# Mutations in an antibody Fv against a YlxP-like protein

The target is a YlxP-like protein from Actinomycetota: MFVGALELDILLGDVHSLKQKRSVVRPVLAEVRKRFAVSVAEAGHTDLHRRTLIGVAVVAEAGEHVRDVLDSCERYVASRPEFELLSAHRRLLGPDD

The starting Fv, numbered sequentially along each chain: VH: QVQLQESGPGLVKPSETLSLTCTVSGFSIYDSFLHWVRQAPGKGLEWLGVIFSGGDPYYNTPFTSRLTISVDTSKNQFSLKLSSVTAADTAVYYCARRNKSGGYHWGQGTLVTVSS VL: EIVLTQSPDFQSVTPKEKVTITCRASQSVGISLHWYQQKPDQSPKLLIKHADELLSGIPSRFSGSGSGTDFTLTINSLEAEDAATYYCQQYYRIDRTFGQGTKLEIK

Modelled complex:
């Protein structure tokens, strides 16, 4: 069993309140969850209007499949015009972790 | 039409502050991420930082003590200040804006020479 | 700091040949890598975002591939106007870095 985690640190445009931030971020989280069948949530910077950390987690039998799913999630999120991706970090946990 | 124009003194003395302005047109600065990048003569590109209007700037780590990036919304301008300059800061300085499709619009660049 | 090392530093090439430029990262950057073209006395131009996504208006002879630490920019049939310096850039960390550049010249 392999588990993958992906953390996307993102700068948001044209956001002036936490309410506006949720209206920008939540649709992206919902689409990632639906499209890629992953666990996804805002996992940091929750008190900042113009920054979010999007966390993704996935489990699969093959490490290559985990990597492919995380690649797809990152590409989708990074392609959003309302986002500026500041960094992306990954962790892969295998059977011995 | 989206346009970015860098301006400022072409010559700065060592130990002084390099000050540049990026004047933008054809877009709202509130919707934009602006980057500053420089290129020393004959060298590669070096990213300096990014700012979104009304937000905190993010700087490349070696520059955090010397670099200030700011916004003047009334003038539709972004500014760069680099303090305590040396000859190593001689470069062409570019401002660049990320558009909605993920591409970038670059200014033409302005050469700043640090010399006594 | 994430160091990007390009290869080759310089290549003299004949029109219509296939050209391959590599970028190796000192640690994994996922797909958080861009490719830029810079012609003499011009500002850099983004060619490929997110390792393999060709920007609108860029000729289809350009392609990108790779993930993790090893990335490739390919020009499948070189044209004279492709003579330029090419840079990779990672945006995996806030401290963005560029490769040292690969200069292509026409024989």
């Amino acid at each position: 069993m392999f588990v993958g985690a992906l953390e996307l640190d993102i700068l948001l445009g044209d956001v002036h309140s936490l309410k506006q931030k949720r209206s920008v971020v939540r649709p992206v989280l919902a689409e990632v969850r639906k499209r890629f069948a992953v666990s996804v949530a805002e996992a940091g910077h929750t008190d900042l209007h113009r920054r979010t950390l999007i966390g993704v987690a996935v489990v699969a039998e093959a490490g290559e499949h985990v990597r492919d799913v995380l690649d797809s999630c990152e590409r989708y999120v990074a392609s959003r015009p309302e986002f500026e991706l500041l960094s992306a970090h990954r962790r892969l946990l295998g059977p011995d972790d | 039409q989206v346009q970015l124009q860098e301006s400022g003194p072409g010559l700065v003395k060592p130990s002084e502050t390099l000050s540049l302005t990026c004047t933008v047109s054809g877009f709202s600065i509130y919707d934009s991420f602006l980057h500053w990048v420089r290129q020393a003569p004959g060298k590669g590109l070096e990213w300096l930082g990014v700012i979104f209007s009304g937000g905190d700037p993010y700087y490349n780590t070696p520059f955090t003590s010397r670099l200030t990036i700011s916004v003047d919304t009334s003038k539709n301008q972004f500014s760069l200040k680099l303090s305590s300059v040396t000859a190593a800061d001689t470069a062409v300085y570019y401002c660049a804006r990320r558009n909605k499709s993920g591409g970038y619009h670059w200014g033409q660049g302005t050469l700043v020479t640090v010399s006594s | 700091e994430i160091v990007l090392t390009q290869s080759p530093d310089f290549q003299s090439v004949t029109p219509k040949e296939k050209v391959t430029i590599t970028c190796r990262a000192s640690q994994s950057v996922g797909i958080s890598l861009h490719w830029y073209q810079q012609k003499p006395d011009q500002s850099p131009k983004l060619l490929i975002k997110h390792a393999d996504e060709l920007l609108s208006g860029i000729p289809s002879r350009f392609s990108g591939s790779g993930s993790g630490t090893d990335f490739t920019l390919t020009i499948n049939s070189l044209e004279a106007e492709d003579a330029a310096t090419y840079y990779c850039q990672q945006y995996y960390r806030i401290d963005r870095t560029f490769g040292q550049g690969t200069k292509l010249e026409i024989k």

Every structure here, and every gain, loss or lack of change, is computed rather than measured.

1. What happens when V50W puts tryptophan in place of heavy-chain Val50, which only grazes target Leu86? The mutation is predicted to weaken binding greatly, so the starting design remains the baseline, the best design so far. The variant cannot be placed reliably on the target, perhaps because the large ring has too little room.

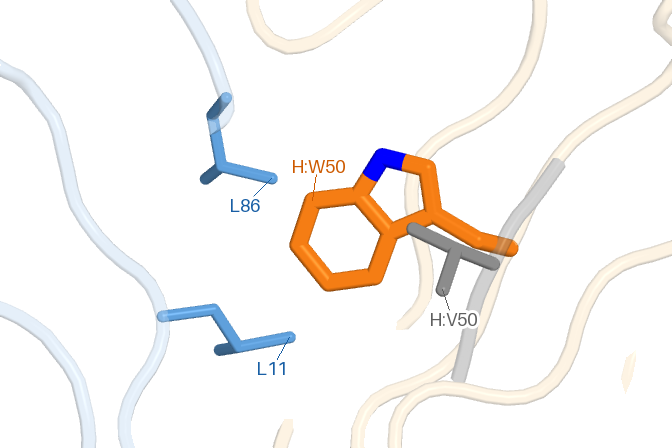
Heavy-chain V50W laid onto the baseline pose, with the old side chain gray, the new one orange, and target Leu11 and Leu86 blue. In every panel, a dashed line is a polar contact in that particular model; the discussion ignores those that don't recur across predictions.

2. Light-chain Ile31 rests against target Asp71, Glu74 and Arg75, while light-chain Ser32 hydrogen-bonds to that glutamate. What do I31P and S32N do together? The pair ranks about level with the baseline and is not kept. Proline gives up target Arg75, asparagine preserves the hydrogen bond, and light-chain His50 and Ser67 gain bonds to the same helix. These changes may offset one another.

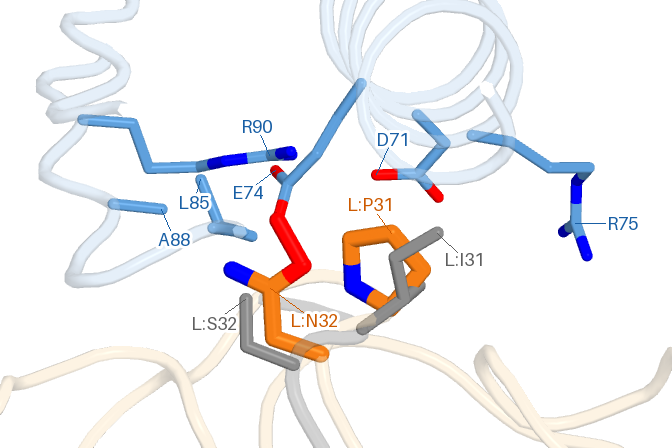
Light-chain I31P and S32N beside target Asp71, Glu74 and Arg75.

3. How does F52N fare, given that heavy-chain Phe52 lies against target Gly13, Asp14 and Arg50? It is predicted to strengthen binding greatly and becomes the baseline. Asparagine contacts target Leu11 and hydrogen-bonds to the backbone of target Leu12, while heavy-chain Asp31 no longer sits near the like charge of target Asp14. A small amide probably lets this loop settle better, offering a backbone bond that phenylalanine's ring cannot.

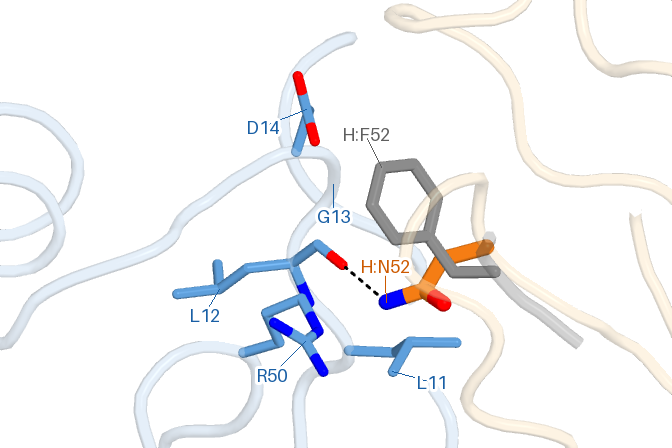
Heavy-chain F52N with target Leu11, Leu12, Gly13, Asp14 and Arg50.

4. Heavy-chain Gly54 now just brushes target Arg50, and light-chain Tyr91 hydrogen-bonds to target Glu74 and leans on target Leu85. What comes of pairing G54R with Y91L? The result is superior by the score, and both mutations carry forward. Arginine reaches target Asp14, His16 and Arg50, despite sharing the last one's charge, while leucine makes only faint contact. The wider coverage of the loops may explain the gain, but neither mutation is tested alone.

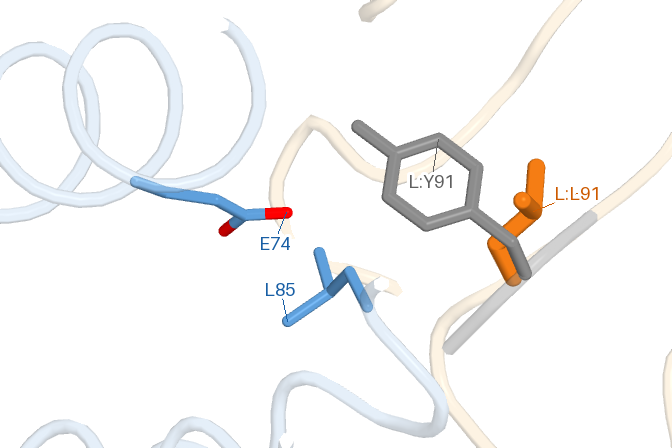
Light-chain Y91L near target Glu74 and Leu85.

5. What does R96W do at light-chain Arg96, which forms a salt bridge with target Glu84 and a hydrogen bond to the backbone of target Leu85? It ranks worse and is dropped. Tryptophan makes neither bond and only skims that strand. The likely trouble is a bulky ring lodged in a polar site with little to offer in return.

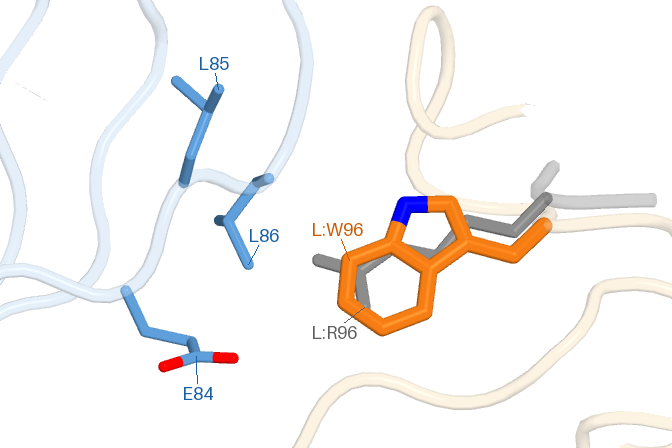
Light-chain R96W beside target Glu84, Leu85 and Leu86.

6. In the current baseline, light-chain Ile31 touches target Asp71 and Arg75. How does I31R compare? Predicted binding is sharply diminished, and isoleucine stays. Arginine still meets target Asp71 but brings its positive charge close to target Arg75. Both repulsion and the longer side chain may count against it.

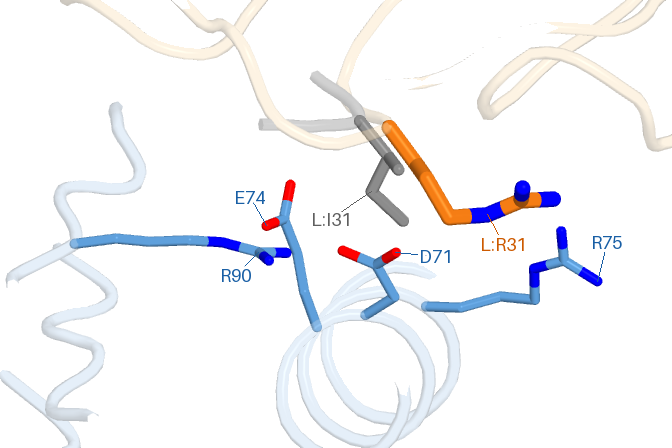
Light-chain I31R with target Asp71, Glu74, Arg75 and Arg90.

7. What about I31Y, which puts an uncharged ring where light-chain Ile31 meets target Asp71 and Arg75? This ranks far worse, leaving the baseline unchanged. Tyrosine keeps both contacts, but others disappear, including that of light-chain His50 with target Glu74. Since proline was tolerated in round 2, size seems the common problem: a large residue may nudge the Fv out of position.

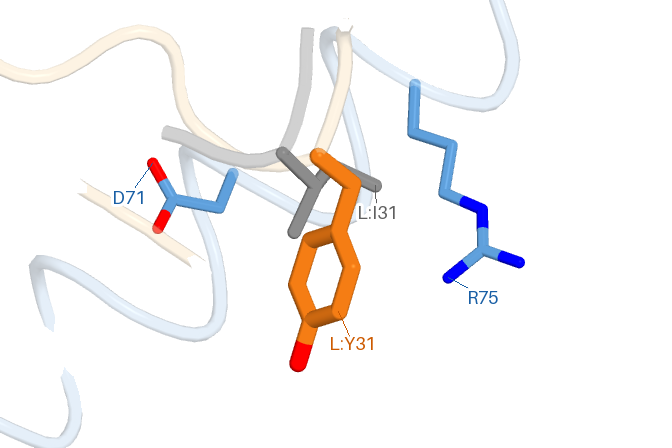
Light-chain I31Y near target Asp71 and Arg75, with the baseline laid onto the new pose.

8. Heavy-chain Tyr104 has only a glancing contact with target Glu84. What is the effect of Y104W? It is predicted to impair binding and is set aside. Tryptophan finds no stable partner on the target, and heavy-chain Arg98 loses a hydrogen bond to the backbone of target Arg80. The bigger ring may disturb the arrangement of CDR-H3.

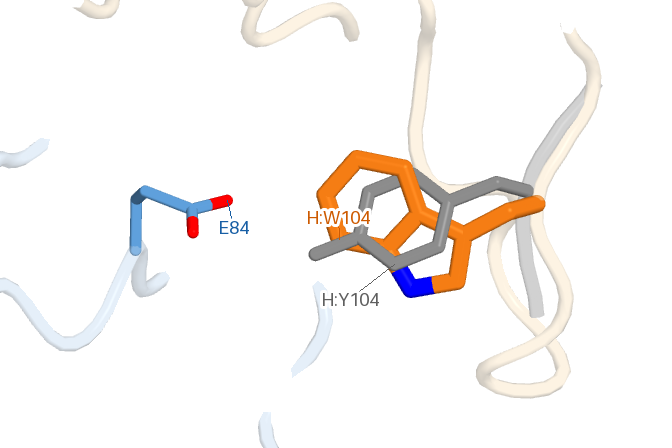
Heavy-chain Y104W near target Glu84.

9. What follows from F33G, when heavy-chain Phe33 sits among target Leu11, Leu12, Gly13, Glu82, Phe83 and Glu84? The variant is far inferior by the score, so phenylalanine remains. No dependable model of the complex emerges. Glycine has no side chain, so the mutation presumably removes an anchor bridging these two stretches of the target and may also loosen CDR-H1.

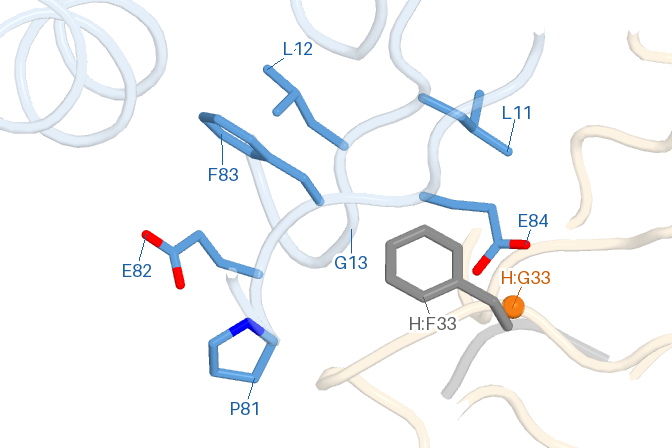
Heavy-chain F33G with target Leu11 to Gly13 and Pro81 to Glu84.

10. Light-chain Arg93 lightly touches target Leu86, Ser87 and His89. What does reversing its charge with R93D do? The mutation is predicted to improve binding and joins the baseline. Aspartate hydrogen-bonds to target His89, and the backbone of light-chain Tyr92 gains a bond to the same residue. A short acidic side chain probably suits this spot better than a long basic one, so the benefit need not come from the new bonds alone.

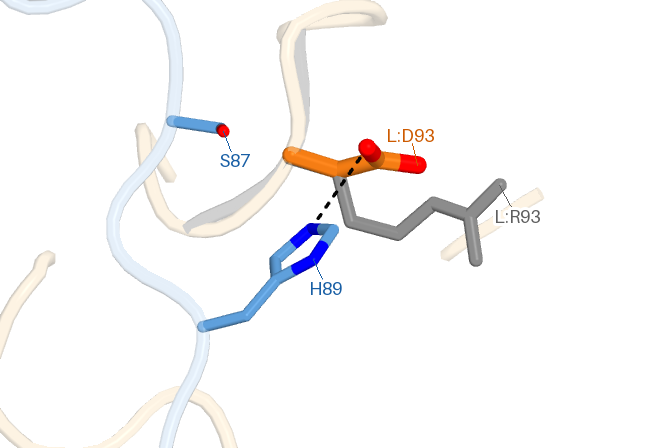
Light-chain R93D beside target Ser87 and His89.

11. Light-chain Tyr92 lies on target Ala88 and His89, bonds to both through its backbone, and hydrogen-bonds to the backbone of target Arg90. Where does Y92I rank? It comes out about the same and is not adopted. Isoleucine retains only the backbone pairing with target Ala88, and light-chain Asp93 loses its bond to target His89. This suggests that the pairing matters more than the ring or the bonds to histidine.

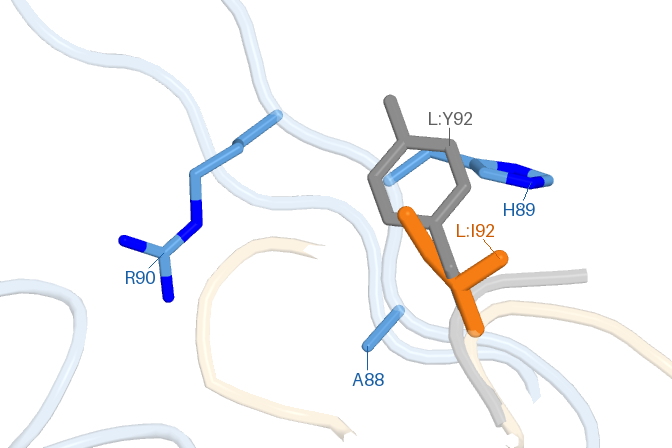
Light-chain Y92I with target Ala88, His89 and Arg90.

12. Heavy-chain Arg98 forms a salt bridge with target Glu84 and bonds to the backbone of target Phe83, while light-chain Tyr92 spans target Ala88 to Arg90. What if R98K and Y92R come together? Predicted binding is essentially unchanged, and the baseline stands. Lysine bonds to the backbone of target Ala88's helical neighbour region, at Ala78, instead, and the new arginine holds target Ala88 and His89. Light-chain Arg96 also gains contact with target Leu86, which may help offset the lost salt bridge.

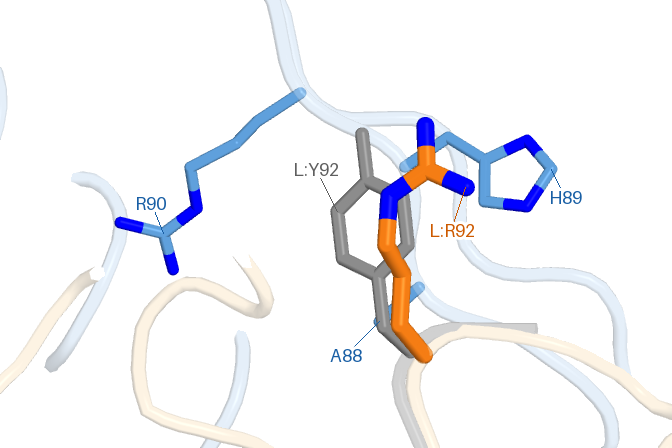
Light-chain Y92R beside target Ala88, His89 and Arg90.

13. How do Y104H and R96S combine, given that heavy-chain Tyr104 grazes target Glu84 and light-chain Arg96 bonds to target Glu84 and Leu85? They roughly tie with the baseline and are not retained. Neither new residue contacts the target consistently, and light-chain Ser32 loses its bond to target Glu74. The contacts do not explain the tie, though it suggests that bulk, more than lost bonds, was the problem in rounds 5 and 8.

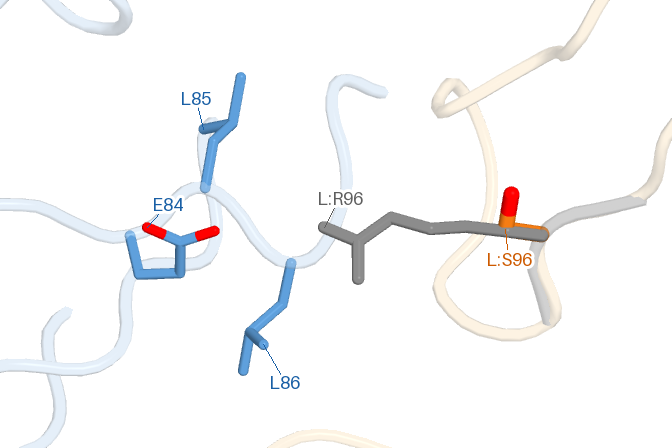
Light-chain R96S near target Glu84, Leu85 and Leu86.

14. Heavy-chain Tyr30 just reaches target Asp14, and light-chain Tyr92 runs along target Ala88 to Arg90. What results from Y30W with Y92R? The ranking hardly moves, so neither is kept. Tryptophan settles against target Asp14, while arginine again preserves the backbone pairing with target Ala88 and bonds to target His89. Both sites appear tolerant, although opposing effects could cancel.

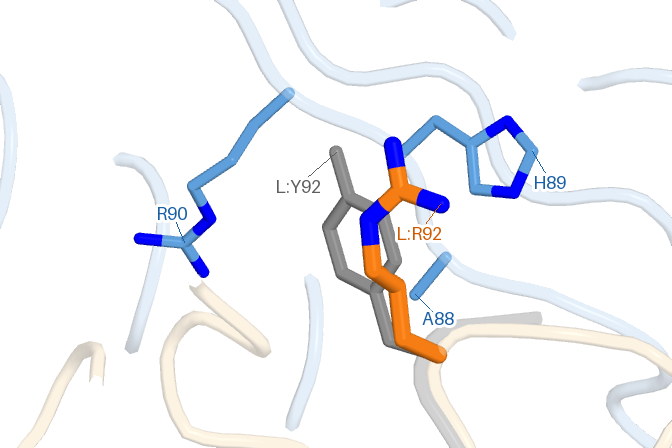
Light-chain Y92R with target Ala88, His89 and Arg90.

15. Heavy-chain Val50 now sits at the fringe of target Leu11, Glu84 and Leu86. How does V50D do? A large weakening of binding is predicted, and valine is retained. Aspartate forms no lasting contact with the target. It probably leaves an unpaired charge near two leucines and a glutamate, which, together with round 1, points to a site suited to a small nonpolar residue.

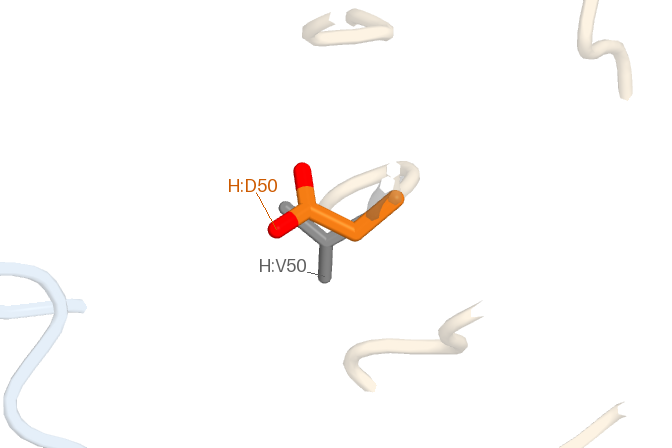
Heavy-chain V50D, with the baseline laid onto the new pose and no target residue close enough to draw.

The best design overall carries heavy-chain F52N and G54R with light-chain Y91L and R93D. It ranks far better than the start, and its interface is predicted with confidence: VH: QVQLQESGPGLVKPSETLSLTCTVSGFSIYDSFLHWVRQAPGKGLEWLGVINSRGDPYYNTPFTSRLTISVDTSKNQFSLKLSSVTAADTAVYYCARRNKSGGYHWGQGTLVTVSS VL: EIVLTQSPDFQSVTPKEKVTITCRASQSVGISLHWYQQKPDQSPKLLIKHADELLSGIPSRFSGSGSGTDFTLTINSLEAEDAATYYCQQLYDIDRTFGQGTKLEIK

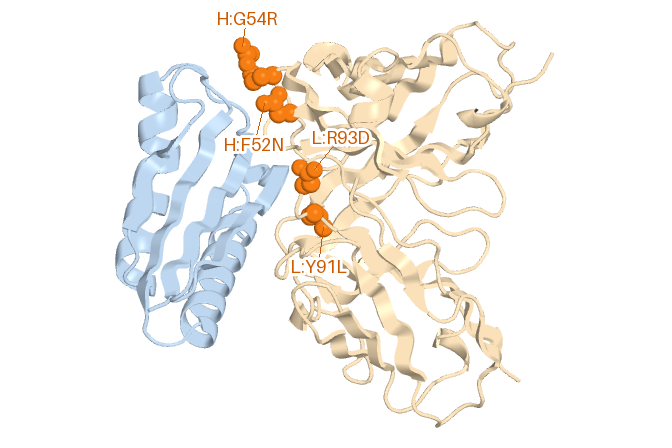
The final complex, with the target pale blue, the binder pale orange and side chains that differ from the start as orange spheres.

What does this target want from a binder? At the loop around target Leu12, the predictions favor the aromatic ring of heavy-chain Phe33 and a small hydrogen-bonding residue such as heavy-chain Asn52. Heavy-chain Arg54 extends that contact, though its support comes only in combination with light-chain Leu91. Target Glu84 is met by heavy-chain His35 and Arg98 and light-chain Arg96, and either arginine can give way to a smaller polar residue in the pairs tried. Along target Ala88 and His89, the predictions favor backbone pairing from light-chain position 92, where several side chains serve, and aspartate over arginine at light-chain position 93.

They also favor compact nonpolar residues at light-chain position 31, facing the target helix, and at heavy-chain position 50. They argue against bulk or charge at those two sites, against tryptophan at light-chain position 96 or heavy-chain position 104, and against stripping the side chain from heavy-chain Phe33.